# Side-chain swaps in a minibinder against Veillonella carbonic anhydrase

The starting design is a 65-residue minibinder that lays its first and third helices against a largely nonpolar patch on its target, a carbonic anhydrase from Veillonella. All structures and binding effects described here are model predictions, and experiments might show something different.

Target sequence: MRYLMIDIKKIIETNKEYVKNHPELPKAGLTSHPTKKMGIVTCMDTRLVCMLEEALGFNRGEIIVIKTAGNSVTQPIDNIVQSLLVATYGMGIEDVLVIGHENCGMIDFSATTFMESMKEKGISEDAIRMIEPGLIDWMDRFHISEDNVIYTVNFLRNHPLFPKGMGFYGGMMDPDTGEFRYIEI

Starting binder sequence: MSQYDIMFEVLKLVVKLLDEGDSPATIKRKVAQLLRDNGVADEPDFVREVESTVDFLIFIYSLGQ

Folding the sequences together gives this model.
């Protein structure tokens, strides 16, 4: 019996062909400092991969993008906040756009289904019980995406570590069509 | 005051001290005092989180200088 993981050989081959066909990629003046001075915080939903940046007209070198599974900004310092601090003070961003998406296709996902999957994959009942209240709260926010965008924008606007002139904005993207809707907050 | 609220107070204190030009040693000493004043200095996991956060903030602040 053979268990297939990720096809590293295919990835390497694809990469070699890509580099061969893109001699223009080395570009004078391209740095880690995004030229639009802008950061995006959005969902890791696979339907957004590549499509979001294209649909909003963002090109290589113009922005930074942070992708997560939900509202990890509920702690005063978490990975999203740390990433934005590096982007602000180390990469010169001045504005952040938080982009959520409607969760219509995820109606079948629930804390119950998630915990059942954990049990099926061998996670102990004791471990599941320890995280259950936090998981339920996180899953509820994950499913109510517009409210989560509003919450996240307000959290960041009131966060003491960002400069007072920094802009925080919110919007929603339809993961099936790419339609973007700005949210006035 | 919860650990959540205390962390925000730590963040505000560290930013203020960095803007005043205080040394890392002074910042860490004053943060430790804030934790003692709020009764959480005997919470080893939280203290470790705070110390790591302070180290990160000092590093990040140096990037913006």
């Amino acid at each position: 019996m053979r268990y297939l993981m990720i096809d590293i050989k295919k990835i390497i081959e694809t990469n070699k062909e890509y580099v061969k066909n893109h001699p223009e990629l080395p570009k004078a003046g391209l740095t880690s400092h995004p030229t639009k001075k802008m950061g995006i915080v959005t969902c890791m939903d696979t339907r957004l991969v590549c499509m979001l940046e294209e649909a909003l007209g963002f090109n290589r070198g113009e922005i930074i993008v942070i992708k997560t599974a939900g509202n990890s900004v509920t702690q005063p310092i978490d990975n999203i906040v740390q990433s934005l601090l590096v982007a602000t003070y180390g990469m010169g961003i001045e504005d952040v756009l938080v982009i959520g998406h409607e969760n219509c296709g995820m109606i079948d996902f629930s804390a119950t289904t998630f915990m059942e999957s954990m049990k099926e994959k061998g996670i102990s009942e004791d471990a599941i019980r320890m995280i259950e209240p936090g998981l339920i709260d996180w899953m509820d926010r994950f499913h109510i995406s517009e409210d989560n965008v509003i919450y996240t924008v307000n959290f960041l606007r009131n966060h003491p570590l960002f400069p007072k002139g920094m802009g925080f904005y919110g919007g929603m993207m339809d993961p099936d069509t790419g339609e973007f809707r700005y949210i006035e907050i | 005051m919860s650990q959540y609220d205390i962390m925000f107070e730590v963040l505000k204190l560290v930013v203020k001290l960095l803007d005043e030009g205080d040394s890392p040693a002074t910042i860490k000493r004053k943060v430790a005092q804030l934790l003692r004043d709020n009764g959480v200095a005997d919470e080893p996991d939280f203290v470790r989180e705070v110390e790591s956060t302070v180290d990160f903030l000092i590093f990040i602040y140096s990037l913006g200088q």

Helix 1 of the binder mainly covers target loops. Its Tyr4, Met7 and Phe8 gather around target Pro76, and Phe8 also reaches Phe155, His159 and Pro160. Further along, binder Leu11 touches target Ile77, Pro160 and Leu161, Lys12 rests on Pro160, and Val15 meets Leu161.

On helix 3, binder Thr53 touches target Ile77 and Leu57 touches Leu161. Binder Phe56, Ile60 and Leu63 follow the target helix bearing Gln82, Leu85, Val86, Tyr89 and Gly90, while binder Gly64 makes a backbone-to-backbone hydrogen bond with Tyr89.

## 1. F8D/L11M/I60M

Relative to the starting design, F8D/L11M/I60M weakens the predicted association with the target. The variant cannot be placed reliably, so its new contacts are unknown. Putting a charged aspartate where binder Phe8 covers target Pro76, Phe155 and Pro160 is a plausible cause, but its effect cannot be separated from those of the methionines.

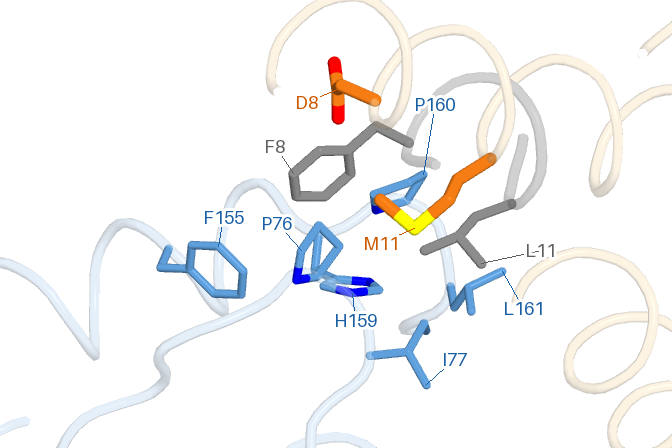
L11M and F8D near target Pro76, Ile77, Phe155 and His159 to Leu161, with old side chains in gray, new ones in orange and target residues in blue. These views use one predicted model apiece and draw its polar contacts as dashes; the discussion ignores those that don't recur across predictions.

## 2. L11R

For L11R, the prediction is that binding is down from the starting design. Binder Leu11 lies among target Ile77, Pro160 and Leu161, whose side chains offer nothing to balance a charge. Arginine probably suits these surroundings poorly, although the variant yields no dependable structure in which to check.

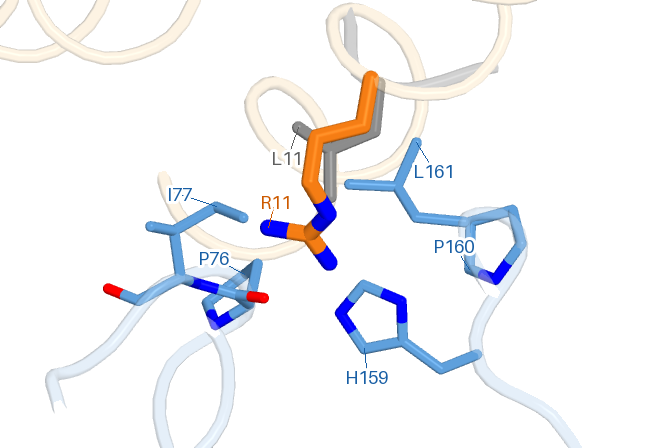
L11R, laid onto the earlier design's pose, beside target Pro76, Ile77 and His159 to Leu161.

## 3. L11Y

If the starting binder takes on L11Y, its engagement with the target is expected to be impaired. Leucine's contacts with target Ile77, Pro160 and Leu161 give way to an uncertain arrangement. Tyrosine may be too bulky for the space available in this design, or its hydroxyl may lack a partner.

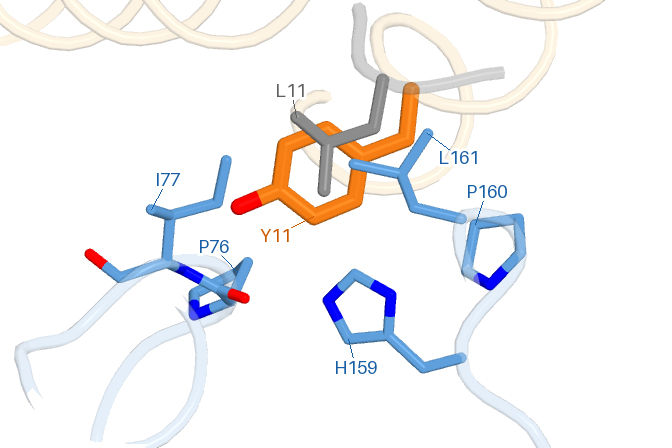
L11Y with target Pro76, Ile77, His159, Pro160 and Leu161.

## 4. F8N

Variant F8N gives a predicted loss of affinity against the starting design, and its position on the target is unresolved. Binder Phe8 spans target Pro76, Phe155, His159 and Pro160. Aromatic rings pack well against proline, and a short, polar asparagine probably cannot replace that broad surface.

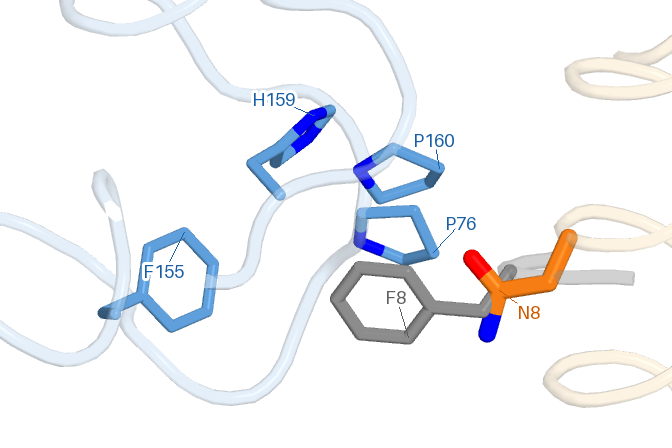
F8N with target Pro76, Phe155, His159 and Pro160.

## 5. V15K

Against the starting design, V15K wins on predicted binding by a wide margin. Binder Lys15 touches target Leu161, just as valine does. Elsewhere, binder Tyr4 gains target Gln75 and binder Phe56 gains Ile77, while binder Leu11 loses Ile77.

Lysine can lay its hydrocarbon stem against a leucine while keeping its charge in water, and the distant changes suggest that the binder settles differently. The contacts do not fully explain so large a gain. V15K is carried forward.

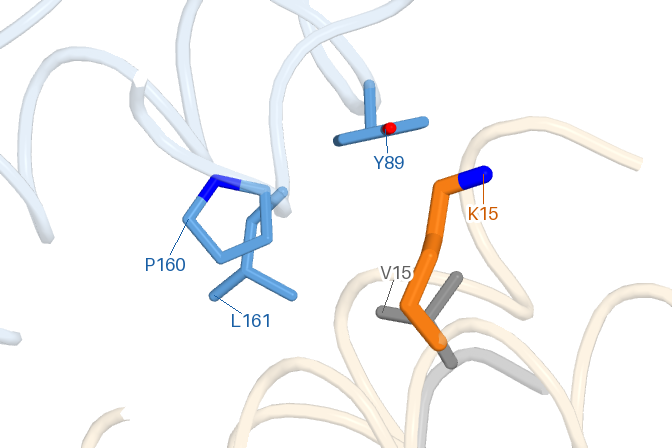
V15K with target Tyr89, Pro160 and Leu161.

## 6. L11F

With L11F, the binder is predicted to hold the target far less tightly than the best design so far, which carries V15K alone. In that design, binder Leu11 sits against target Pro76 and Leu161. No trustworthy placement emerges with phenylalanine, perhaps because the rigid ring does not fit among the present neighbors.

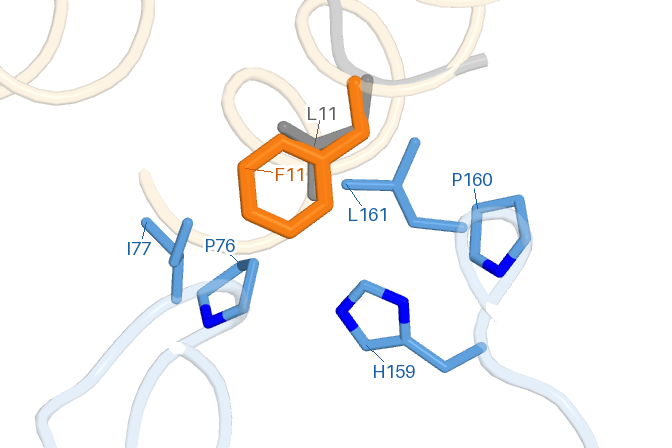
L11F beside target Pro76, Ile77 and His159 to Leu161.

## 7. I60V

Relative to the best design so far, I60V strengthens the predicted association. Binder Val60 keeps isoleucine's contacts with target Leu85 and Tyr89, and binder Phe8 recovers a contact with target His159 that has lapsed since the start. Valine is similarly branched but one carbon smaller, which may let helix 3 sit more comfortably against the target helix. I60V is kept alongside V15K.

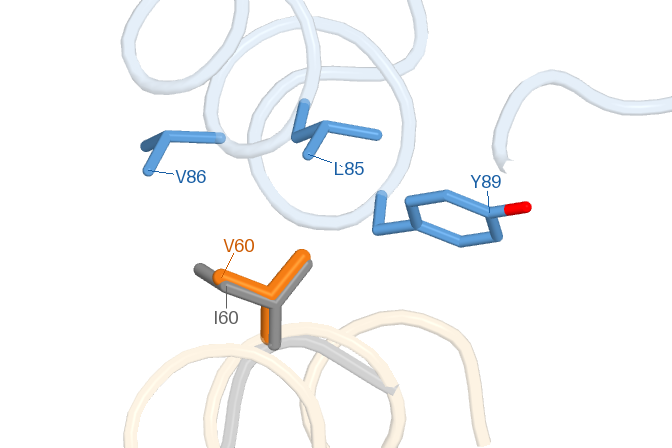
I60V with target Leu85, Val86 and Tyr89.

## 8. L11F/L57V/Y61I

For L11F/L57V/Y61I, computed binding is up on the best design so far. Where binder Leu11 touches target Pro76 and Leu161, Phe11 also reaches Ile77, His159 and Pro160. Binder Val57 keeps the contact with Leu161, and Ile61 meets target Tyr89, whereas Tyr61 has no consistent partner. Binder Val60 trades Tyr89 for Val86, and binder Leu63 picks up Tyr89.

L11F alone is strongly unfavorable in variant 6, so its effect appears to depend on its surroundings. One reading is that shortening binder residue 57, which shares Leu161 with residue 11, makes room for the ring. However, Y61I and the earlier I60V also distinguish the two cases, and no single swap can take the credit. All three are carried forward.

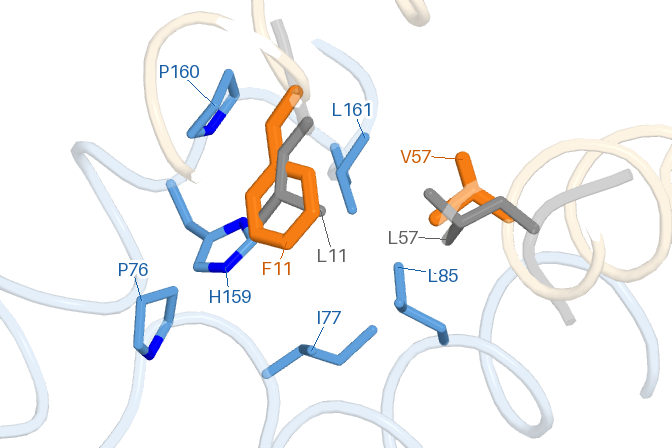
L11F and L57V with target Pro76, Ile77, Leu85 and His159 to Leu161.

## 9. M7A

If the best design so far takes on M7A, its engagement is expected to be severely impaired. Binder Ala7 still touches target Pro76, but binder Phe11 loses His159 and Pro160, and binder Phe56 loses Ile77. The long methionine therefore seems to support the packing of other interface residues, a role that its own contact does not reveal. Met7 stays.

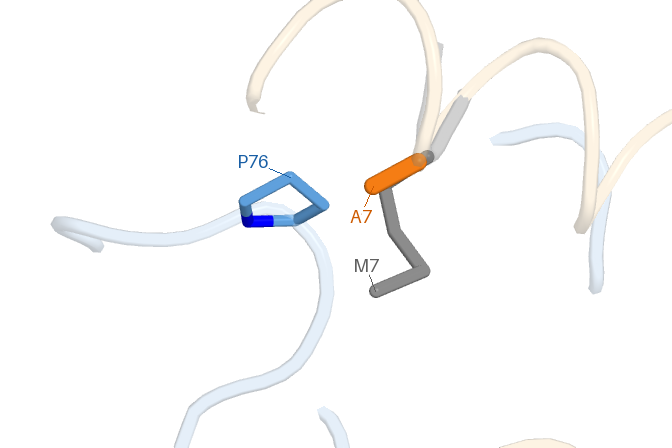
M7A beside target Pro76.

## 10. K12T

Variant K12T has about the same predicted affinity as the best design so far. Binder Lys12 rests on target Pro160, whereas the shorter threonine only grazes it. This suggests that neither the contact nor the positive charge contributes much. With no clear gain, Lys12 is retained.

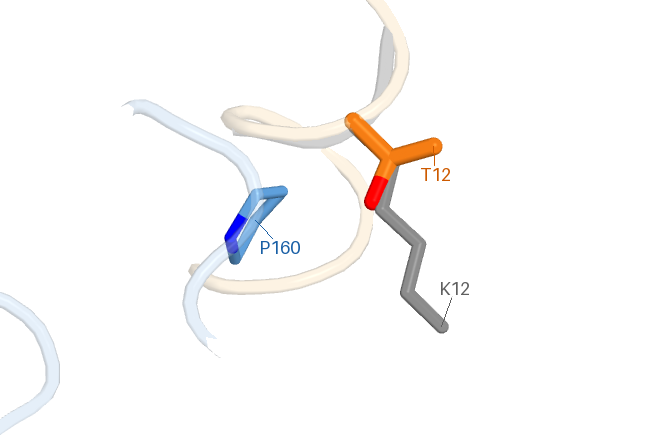
K12T beside target Pro160.

## 11. V57Q

Against the best design so far, V57Q loses heavily on predicted binding. Binder Val57 makes a nonpolar contact with target Leu161, while the glutamine variant has no reliable bound arrangement. A longer side chain ending in an amide probably fits badly here, since burying an amide is costly unless its hydrogen bonds to water are replaced.

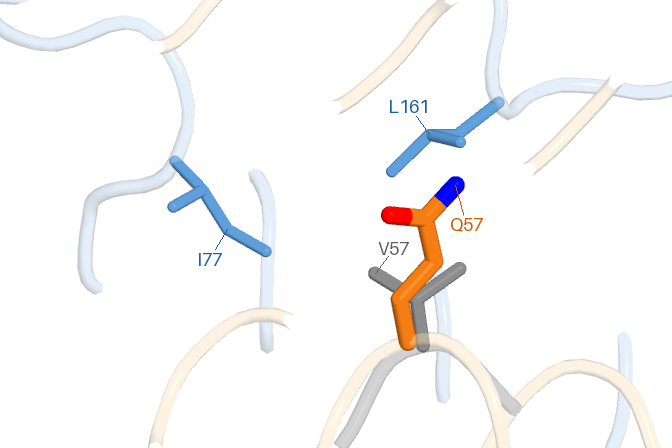
V57Q with target Ile77 and Leu161.

## 12. K15H

With K15H, the binder is predicted to bind less tightly than the best design so far. Binder His15 keeps lysine's contact with target Leu161 and adds a hydrogen bond to the backbone of Pro160, so the contacts do not explain the loss. In general, a new hydrogen bond need not help, because both partners give up water to form it. Lys15 stays.

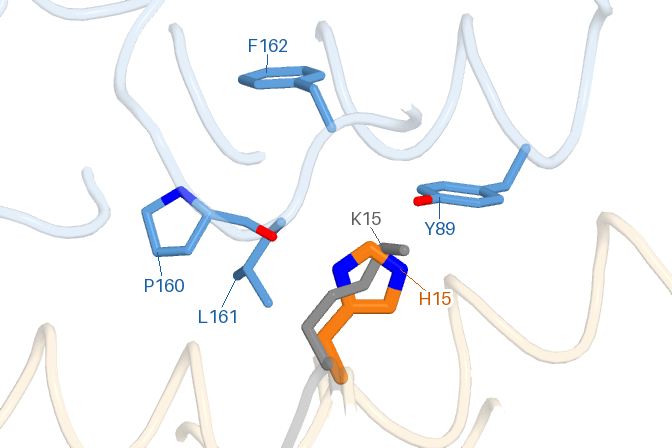
K15H with target Tyr89, Pro160, Leu161 and Phe162.

## 13. V57R

Relative to the best design so far, V57R greatly weakens the predicted association. The compact valine against target Leu161 becomes a long, charged arginine, and the binder can no longer be positioned with confidence. Together with V57Q, this points to a site that accepts long, polar side chains poorly.

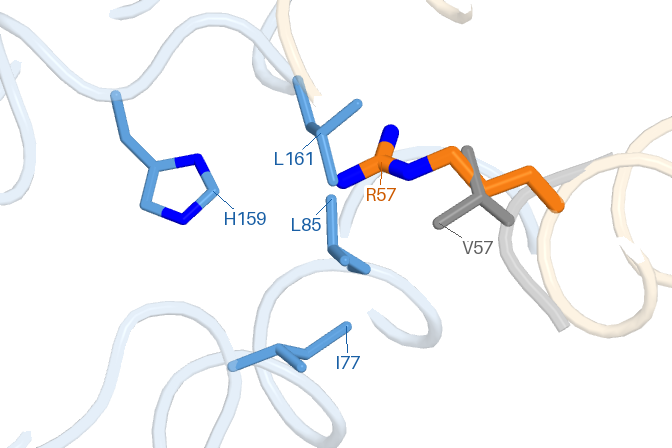
V57R, laid onto the earlier design's pose, with target Ile77, Leu85, His159 and Leu161.

## 14. F11N

For F11N, predicted binding is down from the best design so far. Binder Asn11 retains target Ile77 and Leu161 but gives up the ring's contacts with Pro76, His159 and Pro160. Binder Phe56 also loses Ile77. The smaller, polar side chain probably leaves the space between the target loops underfilled.

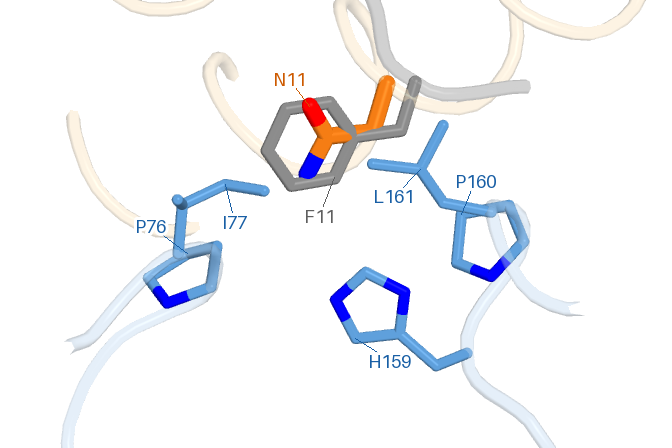
F11N with target Pro76, Ile77 and His159 to Leu161.

## 15. V57I

If the best design so far takes on V57I, its engagement is expected to be roughly preserved. Binder Ile57 touches target Leu161 as valine does. The site evidently tolerates an extra carbon when the side chain remains branched and nonpolar, but there is no clear advantage, and Val57 is kept.

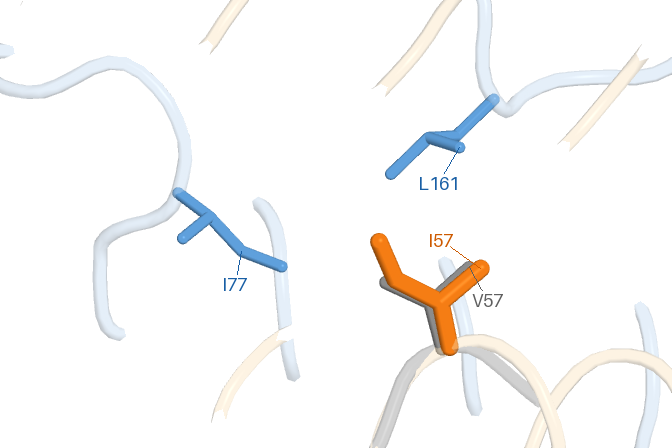
V57I with target Ile77 and Leu161.

## 16. F11W

Variant F11W gives a large predicted loss of affinity against the best design so far. Binder Trp11 touches the same target residues as phenylalanine: Pro76, Ile77, His159, Pro160 and Leu161. The differences lie along helix 1, where binder Tyr4, Met7 and Phe8 lose target Gln75, Pro76 and His159, respectively. The larger ring may act as a wedge, keeping its own contacts while lifting its neighbors away.

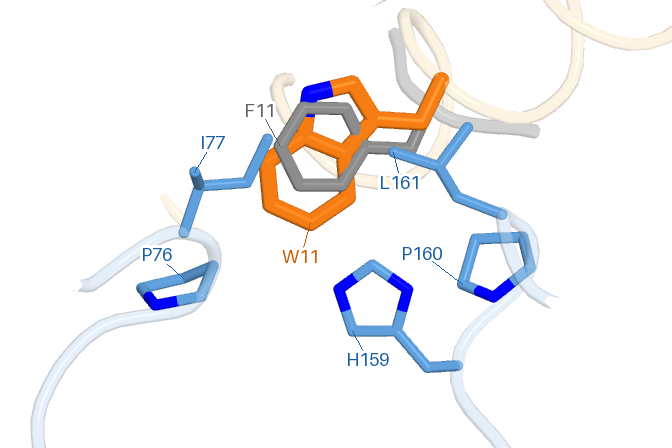
F11W among target Pro76, Ile77, His159, Pro160 and Leu161.

## 17. F56I

Against the best design so far, F56I loses on predicted binding. Binder Phe56 reaches target Ile77, Gln82 and Val86, bridging a loop and a helix, whereas isoleucine makes no lasting contact with the target. Both side chains are hydrophobic, so the ring's reach and shape are probably what matter.

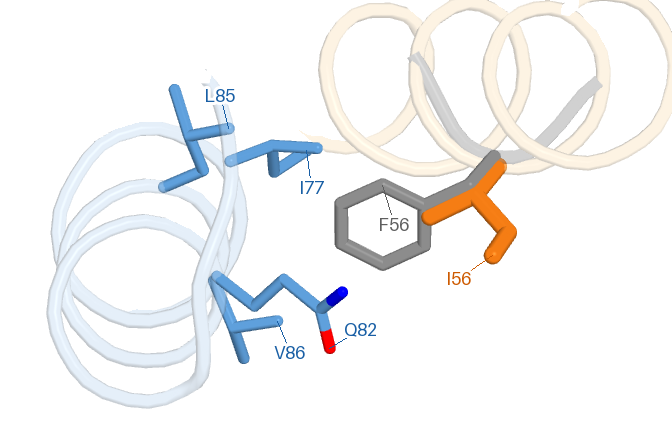
F56I with target Ile77, Gln82, Leu85 and Val86.

## 18. V60A

With V60A, the binder is predicted to bind about as tightly as the best design so far. Binder Val60 sits against target Leu85 and Val86, while alanine merely brushes Leu85 and Tyr89. Binder Leu63 gains a contact with Val86, which may make up for the lost packing. Val60 is retained.

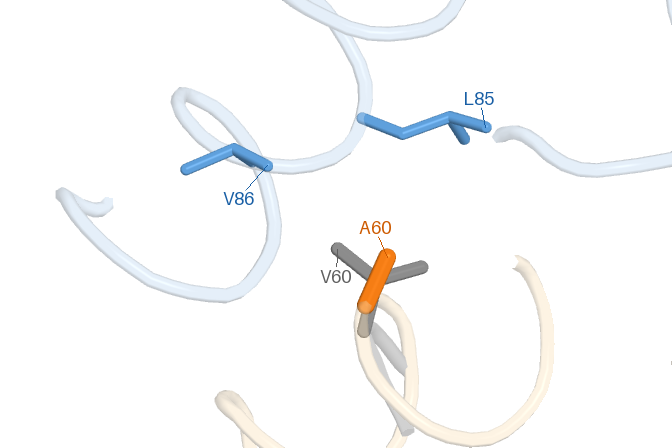
V60A with target Leu85 and Val86.

## The resulting design and what the target favors

The best design overall is variant 8, which carries L11F/V15K/L57V/I60V/Y61I. Its predicted binding is far better than that of the starting design, and its interface is modelled with confidence.

Final binder sequence: MSQYDIMFEVFKLVKKLLDEGDSPATIKRKVAQLLRDNGVADEPDFVREVESTVDFVIFVISLGQ

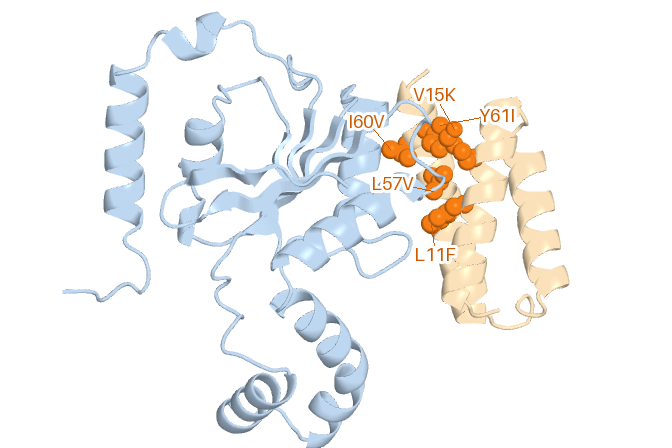
The whole final complex, with the target in pale blue, the binder in pale orange and the side chains that differ from the start as orange spheres.

The predictions favor a closely fitted nonpolar surface over the target loops bearing Pro76, Ile77 and His159 to Leu161. On binder helix 1, this means a long methionine at position 7 and phenylalanines at 8 and 11. Phe11 is favored in the company of Val57, Val60 and Ile61, but not when placed among the original helix 3 residues. Lysine is preferred to valine or histidine at position 15, while position 12 accepts lysine or threonine.

On binder helix 3, the predictions favor phenylalanine at 56 to reach target Ile77, Gln82 and Val86, and valine or isoleucine at 57 against Leu161. A small nonpolar residue, valine or alanine, serves at 60. Binder Ile61, Leu63 and the Gly64 backbone meet target Tyr89, although their separate contributions are untested.

The changes to avoid, on these predictions, are polar or charged side chains at binder positions 8, 11 and 57, tryptophan at 11, and shorter replacements such as alanine at 7 or isoleucine at 56.